# Fitting a minibinder to cytidylate kinase

Let's begin with a phenylalanine, a nonpolar ring in a site crowded with charged side chains. It belongs to our target, cytidylate kinase from Halobacterium salinarum, and facing it is a helical minibinder of 83 residues.

Here is the target: MLVTISGPPGSGKSTVASTLADHLSYEHISGGDIFRGLAEDRDLTLAEFNELAEEDPQIDKDLDRRLRETARGRDDIVLESRLAGWMAGEYADIKIWLDAPMSVRARRIAEREDKTPAAARAETEAREESETQRYEEYYAIDFDDITIYDLSVNTARWGPDAVTDIVLDAVDAYQAERDEGPTPIENVRYQF

And here is the starting binder: SDRADETLRGLQAFLERLAQSPDPDKAAFARAMRAPASYLRDFGLSAEEILEIAGAYFARNYEALKLFWDDPGDLAELASFFQ

In silico complex, binder last:
């Protein structure tokens, strides 16, 4: 089975994805793993690859292409990335969105990165706006449309272990033969 | 590691202070260096990997920084995160 975990910065998606993969005995594949894989395929260090990415917007598209290729070609994985649900599309069995209010996410990021909540909020808002515009421009994705996800959880309402348990229960309860189908992902331009 | 995590936090705190500098060249560099660290962490890179990337960015800009920055203390402090 292929499960995707997506969410904005500070949502807790990495921890949940890692724990879910361990529970299912699946591989956890993060955006960082995709990044490392592309660097390795090009025989570059991470620093050399990142420098190339700063100069060439095609690298961002190559990362997104790898997400979709991974979803098409792999099974028994938890694919964790902001864009994983959209890129996996029809190949995902379950698509999960983990979110939290901006004020909560900004505090989490501020504590992790030793900065003020105001600075964390400003940087996160700017990044989210830039990424949303890029996804629309490149792929015709309405990133704010969370109806593509089969489960959405506000991670501010429970402790981290409880969020994980909710996600595990949802995945464990899934029965393909009783499934009327997910919301179709339509009008996406998969051009890389 | 705990050591790399501490170093990265120290670097981020230093860059936050430098982003508030009245010197616009220092502030602009600090913002350019600070933003990638946050999104690379969210992307799933380790502190060691982020420091490698930041260190390479510093190294390729070092000669320009020496020319534009009139305070060797800030440059020396920045360099200390990559040793």
């Amino acid at each position: 089975m292929l499960v995707t975990i997506s969410g904005p910065p500070g949502s807790g998606k990495s921890t949940v994805a890692s724990t879910l993969a361990d529970h299912l005995s699946y591989e956890h594949i993060s955006g960082g793993d995709i990044f490392r894989g592309l660097a390795e395929d090009r025989d570059l260090t991470l620093a050399e690859f990142n420098e190339l990415a700063e100069e060439d917007p095609q690298i961002d598209k190559d990362l997104d292409r790898r997400l979709r290729e991974t979803a098409r070609g792999r099974d028994d994985i938890v694919l964790e990335s902001r864009l994983a649900g959209w890129m996996a599309g029809e190949y995902a069995d379950i698509k999960i969105w983990l979110d939290a209010p901006m004020s909560v996410r900004a505090r989490r990021i501020a504590e992790r990165e030793d900065k003020t909540p105001a600075a964390a909020r400003a940087e996160t808002e700017a990044r989210e706006e830039s990424e949303t515009q890029r996804y629309e421009e490149y792929y015709a994705i309405d990133f704010d449309d969370i109806t593509i996800y089969d489960l959405s959880v506000n991670t501010a309402r429970w402790g981290p272990d409880a969020v994980t348990d909710i996600v595990l229960d949802a995945v464990d309860a899934y029965q393909a033969e009783r499934d009327e189908g997910p919301t179709p992902i339509e009008n996406v331009r998969y051009q890389f | 590691s705990d050591r790399a995590d501490e170093t990265l936090r120290g670097l981020q705190a230093f860059l936050e202070r430098l982003a508030q500098s009245p010197d616009p060249d220092k502030a602009a560099f600090a913002r350019a260096m600070r933003a990638p660290a946050s999104y690379l962490r969210d992307f799933g890179l380790s502190a060691e990997e982020i420091l490698e990337i930041a260190g390479a960015y510093f190294a390729r800009n070092y000669e320009a920084l020496k020319l534009f920055w009139d305070d060797p203390g800030d440059l020396a402090e920045l360099a200390s995160f990559f040793q």

Every structure is predicted, and every binding outcome is inferred from those structures, with nothing measured. Each mutant is built on the best design so far and compared with it, and all changes are in the binder.

## Glutamate 49 to tyrosine

Glu49, on helix 3, forms a salt bridge with target Arg36 and rests against target Leu46. With tyrosine here, predicted binding deteriorates sharply. The binder has no reliable placement, plausibly because a neutral ring cannot replace the charge pair.

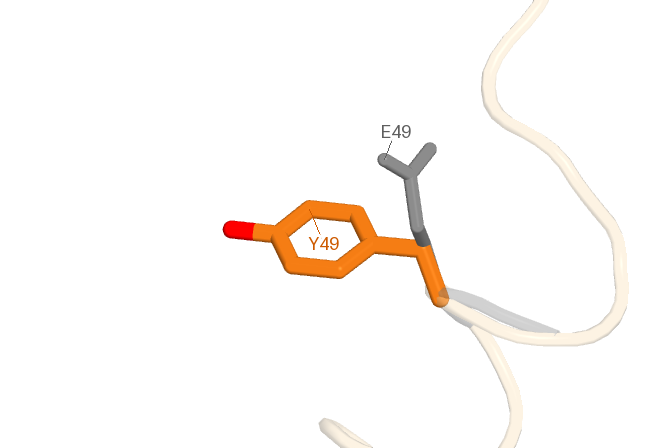
Glutamate 49 to tyrosine, with the old side chain gray, the new one orange and target residues, wherever close-ups include them, blue. Each close-up shows one of several predicted models, with close polar atoms joined by dashes; the text counts only contacts that most of the models share.

## Tyrosine 57 to arginine

Further along helix 3, Tyr57 only grazes target Glu54. Arginine yields a binder predicted to match the start. It forms a salt bridge with that glutamate, but perhaps gains little over leaving both charges in water.

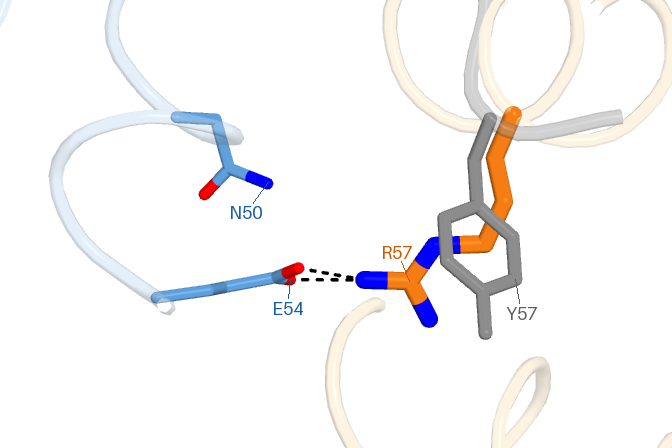
Tyrosine 57 to arginine, with target Asn50 and Glu54.

## Glutamate 16 to valine

On helix 1, Glu16 sits near another negative charge, target Glu123. The computed outcome of valine is essentially no change. It lies against target Lys115, and the repulsion it removes was probably mild.

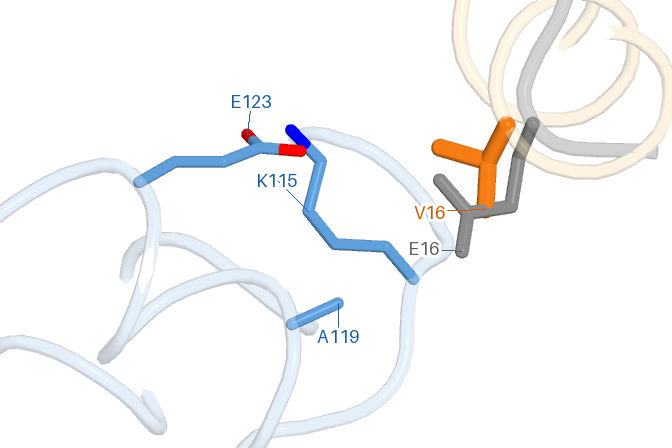
Glutamate 16 to valine, near target Lys115, Ala119 and Glu123.

## Glutamine 12 to arginine, serine 38 to arginine, tyrosine 39 to glutamine

Binder Gln12 touches target Glu113. On helix 2, Ser38 hydrogen-bonds to that glutamate, and Tyr39 leans on target Arg127. Make all three changes, and modelled binding deteriorates badly, leaving no convincing arrangement. Two arginines may crowd this spot, though we can't single out one change.

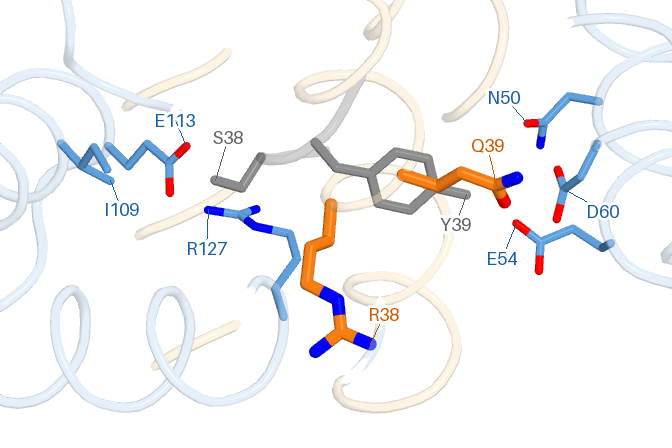
Serine 38 to arginine and tyrosine 39 to glutamine, with target residues including Glu113 and Arg127.

## Glutamate 52 to tyrosine

Glu52, on helix 3, brushes target Thr45, Leu46 and Ala47. Tyrosine gives what is expected to be a looser binder. The ring settles against target Ala47, while binder Asp42 loses its salt bridge to target Lys13, suggesting that the added bulk shifts the binder.

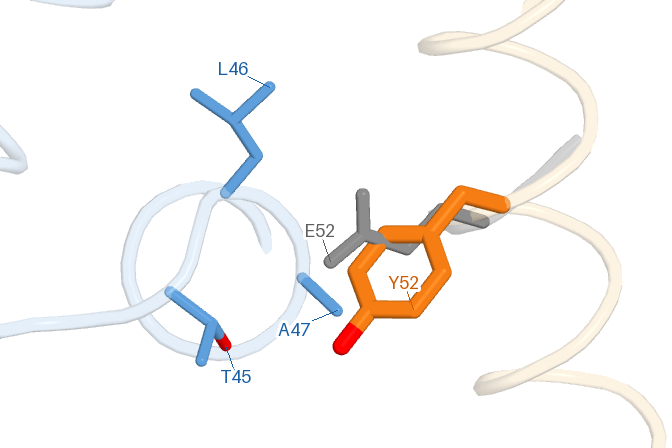
Glutamate 52 to tyrosine, beside target Thr45, Leu46 and Ala47.

## Phenylalanine 43 to glutamate

Phe43 ends helix 2, touching target Gly31 and Phe35, our opening ring, with a backbone hydrogen bond to target Gly32. With glutamate, predicted engagement is about the same. The backbone bond survives, and a new salt bridge to target Arg127 may offset the lost packing.

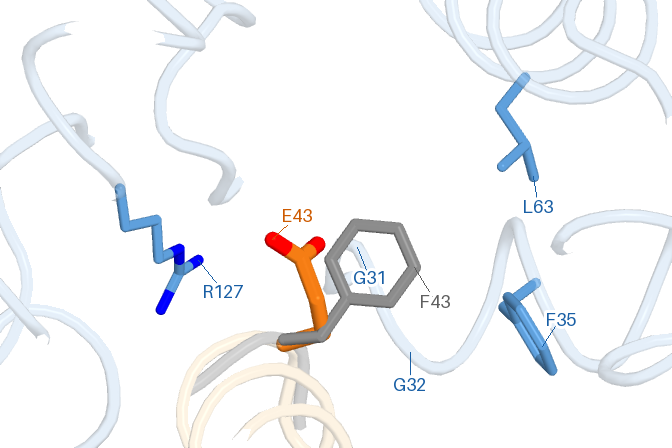
Phenylalanine 43 to glutamate, among target Gly31, Gly32, Phe35 and Arg127.

## Arginine 34 to lysine, aspartate 42 to leucine, phenylalanine 43 to serine

All three sit on helix 2. Arg34 pairs with target Glu123, Asp42 with target Lys13 and Arg127, and Phe43 meets target Phe35. Predicted binding deteriorates, and the binder's position becomes uncertain. Losing the aspartate's salt bridges along with the ring is a plausible cause.

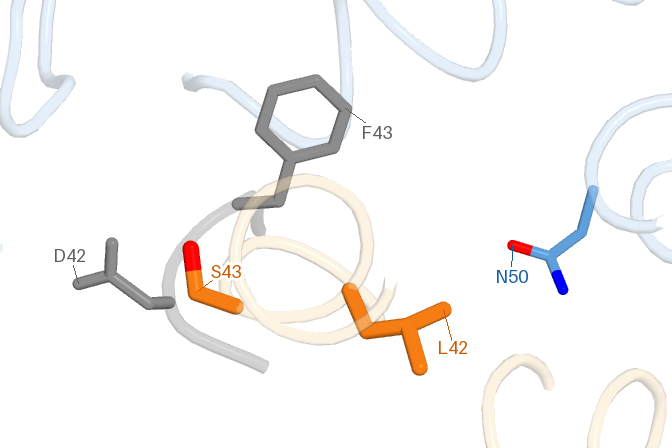
Aspartate 42 to leucine and phenylalanine 43 to serine, with target Asn50.

## Serine 38 to tyrosine

Back to Ser38 and its hydrogen bond with target Glu113. Tyrosine yields a looser binder in the prediction. It touches target Glu113, Lys115 and Glu123 and hydrogen-bonds to the lysine, but binder Gln12 and Phe43 each lose some packing. A large side chain seems to displace other contacts.

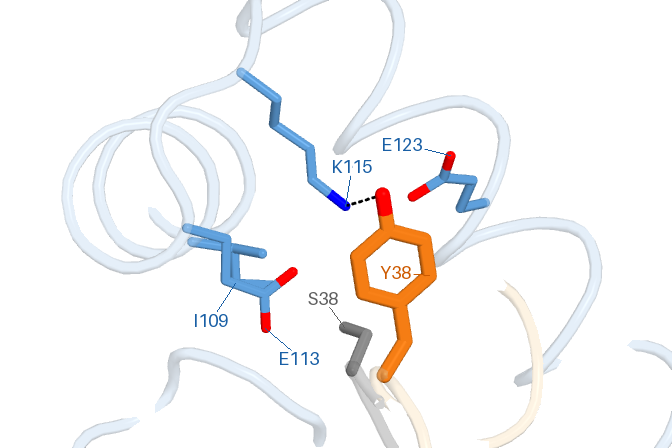
Serine 38 to tyrosine, near target Ile109, Glu113, Lys115 and Glu123.

## Leucine 40 to threonine, glycine 44 to serine, tyrosine 57 to arginine

Leu40, on helix 2, skims target Asn50, as Tyr57 does target Glu54. In the binder's loop, the Gly44 backbone hydrogen-bonds to target Arg36. The computed outcome is a large loss, with no dependable placement. Arginine 57 alone is neutral, so suspicion falls on the other changes or the combination; the loop may need glycine's flexibility.

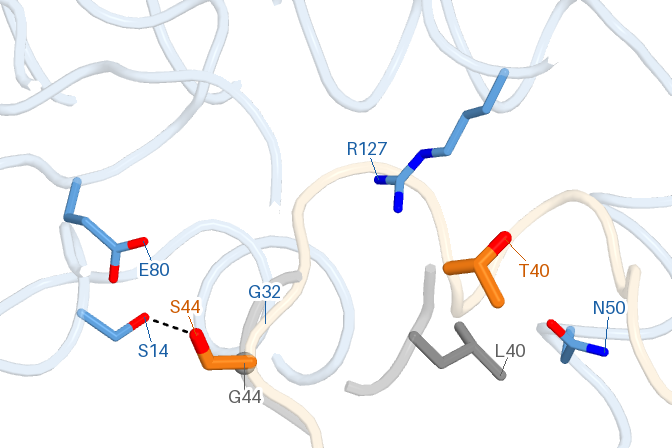
Glycine 44 to serine and leucine 40 to threonine, with target residues including Gly32 and Asn50.

## Leucine 45 to aspartate

In the same loop, Leu45 covers target Gly32 and Phe35. Put aspartate there, and expected binding falls steeply. No trustworthy complex emerges, probably because burying a charge against this nonpolar patch is costly.

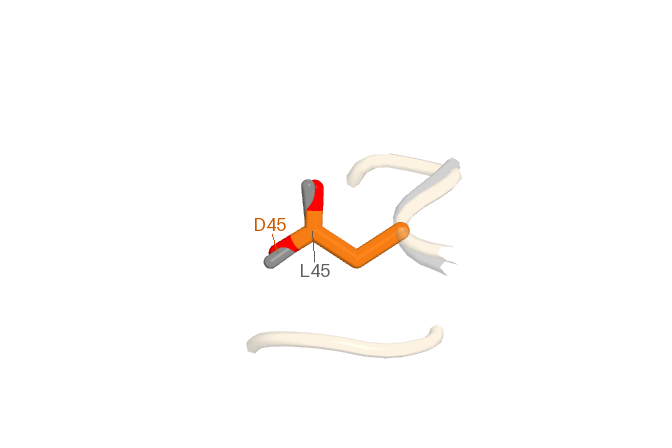
Leucine 45 to aspartate, seen close up.

## Glutamine 12 to valine

Gln12, remember, rests on target Glu113. Valine yields a binder modelled as equivalent to the start. It keeps that contact, which suggests the glutamine's amide is dispensable.

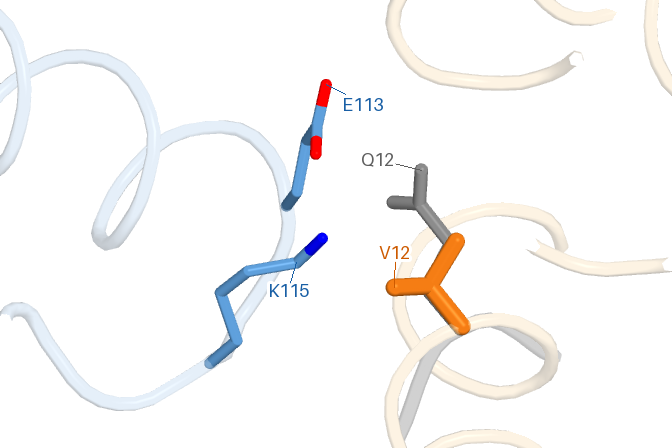
Glutamine 12 to valine, beside target Glu113 and Lys115.

## Arginine 17 to glutamate, arginine 34 to leucine, tyrosine 57 to serine

Arg17, on helix 1, has no lasting target contact; Arg34 pairs with target Glu123 near target Lys115; Tyr57 grazes target Glu54. The predicted outcome is no real change. Of the new residues, only Leu34 faintly reaches the target, at Lys115. Losing both an attraction and a repulsion there may even out.

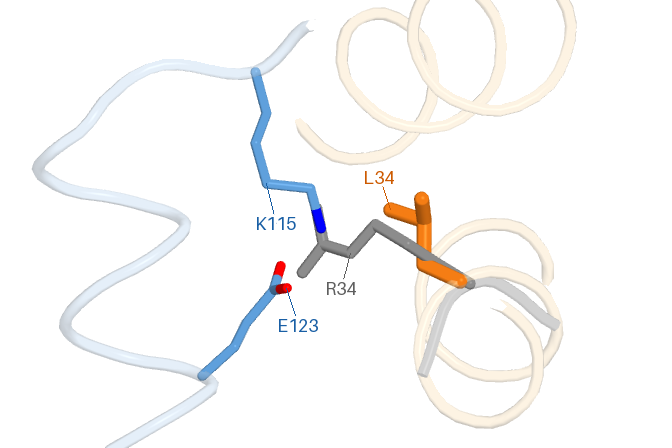
Arginine 34 to leucine, with target Lys115 and Glu123.

## Glutamate 16 to aspartate

Now we shorten Glu16, the acid near target Glu123. Computed binding holds steady, presumably because aspartate leaves the same charge beside the same neighbor. The start remains the best design so far.

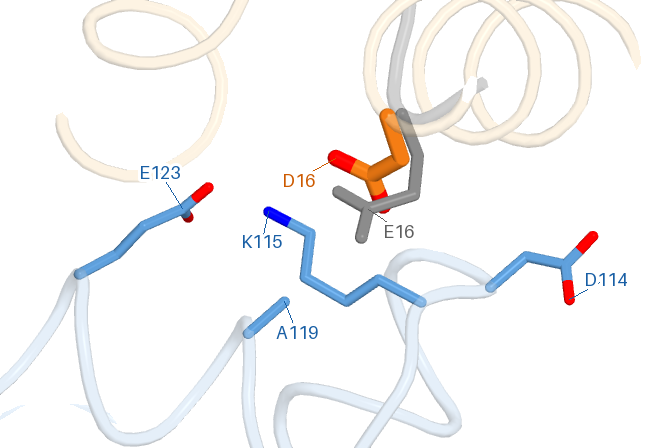
Glutamate 16 to aspartate, near target Asp114, Lys115, Ala119 and Glu123.

## Phenylalanine 43 to methionine

We return to Phe43, against target Gly31 and Phe35. Methionine yields a binder predicted to be far tighter, and we carry it forward. It keeps those contacts and the backbone bond, and also nestles against target Gly32. A flexible nonpolar chain probably follows this surface better than a rigid ring.

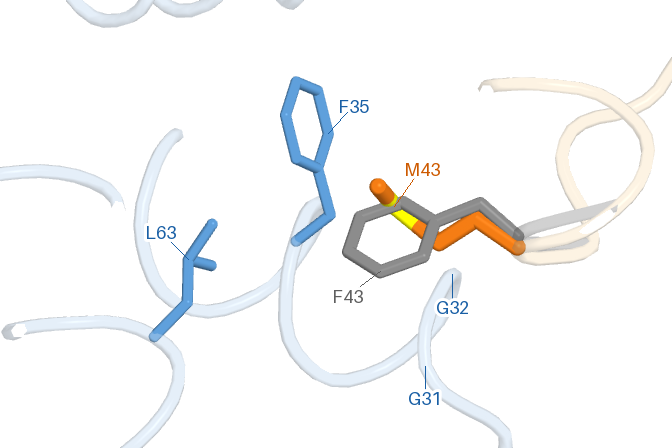
Phenylalanine 43 to methionine, among target Gly31, Gly32, Phe35 and Leu63.

## Arginine 34 to serine

Arg34 has its salt bridge to target Glu123, but lies close to the positive target Lys115. The modelled outcome of serine is an improvement, and it stays. Serine hydrogen-bonds to that glutamate, so it may help by shedding the charge while, unlike leucine, keeping a polar link.

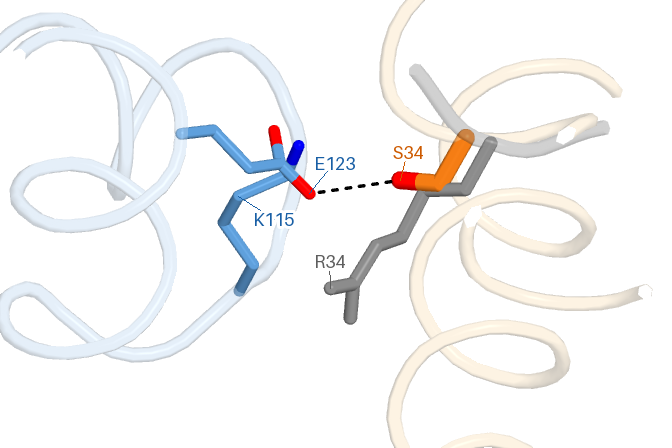
Arginine 34 to serine, with target Lys115 and Glu123.

## Glutamine 12 to phenylalanine

Once more we change Gln12, which touches target Glu113. Predicted binding improves slightly, and phenylalanine is kept. The ring lies on the same glutamate, perhaps covering more than valine does. Elsewhere, the backbone of binder Ala35 gains a hydrogen bond to target Glu123.

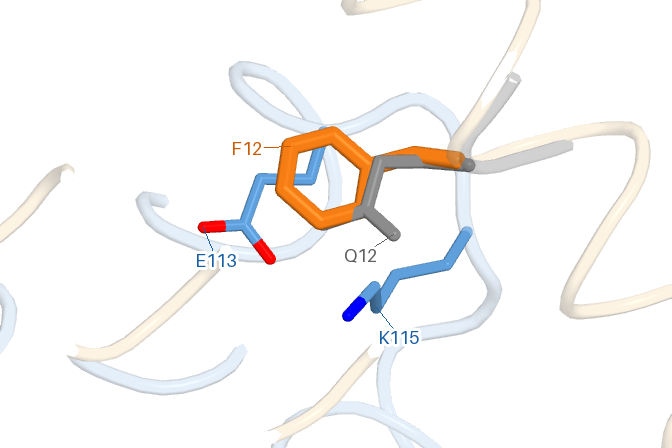
Glutamine 12 to phenylalanine, beside target Glu113 and Lys115.

## Leucine 18 to isoleucine, proline 36 to arginine, methionine 43 to leucine

Neither Leu18 on helix 1 nor Pro36 on helix 2 consistently reaches the target, while Met43 covers target Gly31, Gly32 and Phe35. Together, the changes yield a binder expected to be tighter, and all are kept.

Binder Arg36 hydrogen-bonds to target Asn50 and pairs with target Glu54, which loses its bridge to binder Arg60. Leu43 still meets target Gly31 and Phe35, and Ile18 stays off the interface. Removing proline may also steady the helix, but we can't apportion the credit.

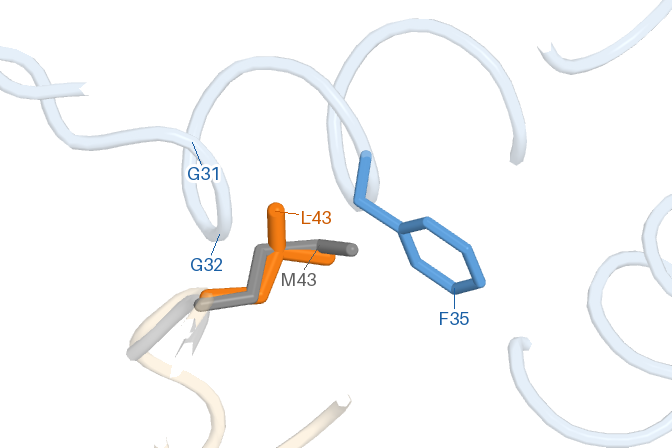
Methionine 43 to leucine, with target Gly31, Gly32 and Phe35.

## Tyrosine 57 to threonine

Tyr57 still only skims target Glu54. The predicted outcome of threonine is a slight improvement, and we keep it. It makes no persistent target contact, so the contacts don't explain the gain.

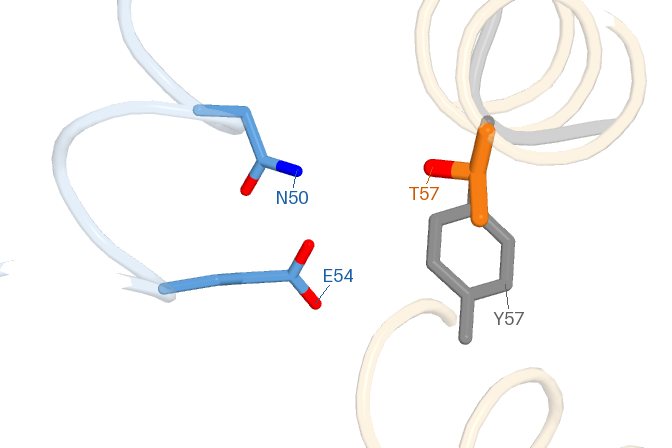
Tyrosine 57 to threonine, with target Asn50 and Glu54.

## What this target wants

That mutant is the best overall, predicted to bind far better than the start: SDRADETLRGLFAFLERIAQSPDPDKAAFARAMSARASYLRDLGLSAEEILEIAGATFARNYEALKLFWDDPGDLAELASFFQ

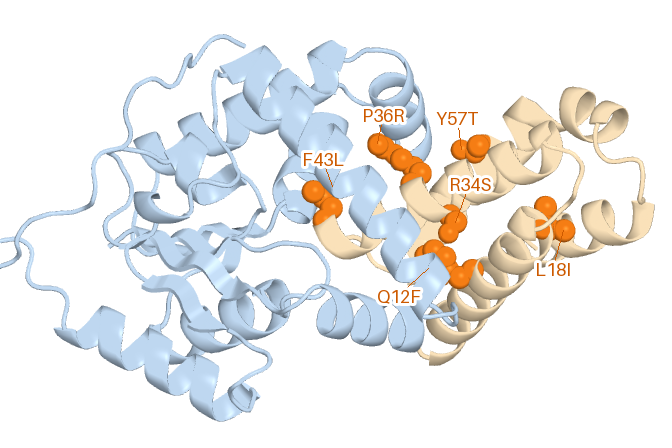
The whole final complex, target pale blue and binder pale orange, with side chains that differ from the start as orange spheres.

The predictions favor nonpolar side chains around target Phe35: methionine or leucine at binder position 43 and leucine at 45, with Gly44 between them. On either side they favor keeping the acids, Asp42 for target Lys13 and Arg127, and Glu49 for target Arg36. The evidence for Asp42, Leu43 and Gly44 comes from contacts and combined changes.

Toward target Glu113, Lys115 and Glu123, they favor small hydrogen-bonding serines at binder positions 34 and 38 and, slightly, phenylalanine at 12. Arginine at binder position 36 appears to suit target Asn50 and Glu54, though it is never tried alone. Binder positions 16 and 57 are tolerant, with a slight preference for threonine at 57.

In the binder, the predictions argue against aspartate at 45 and tyrosine at 38, 49 or 52. And as Tyr38 and Arg57 show, an added contact need not improve computed binding, so always check the rest of the interface.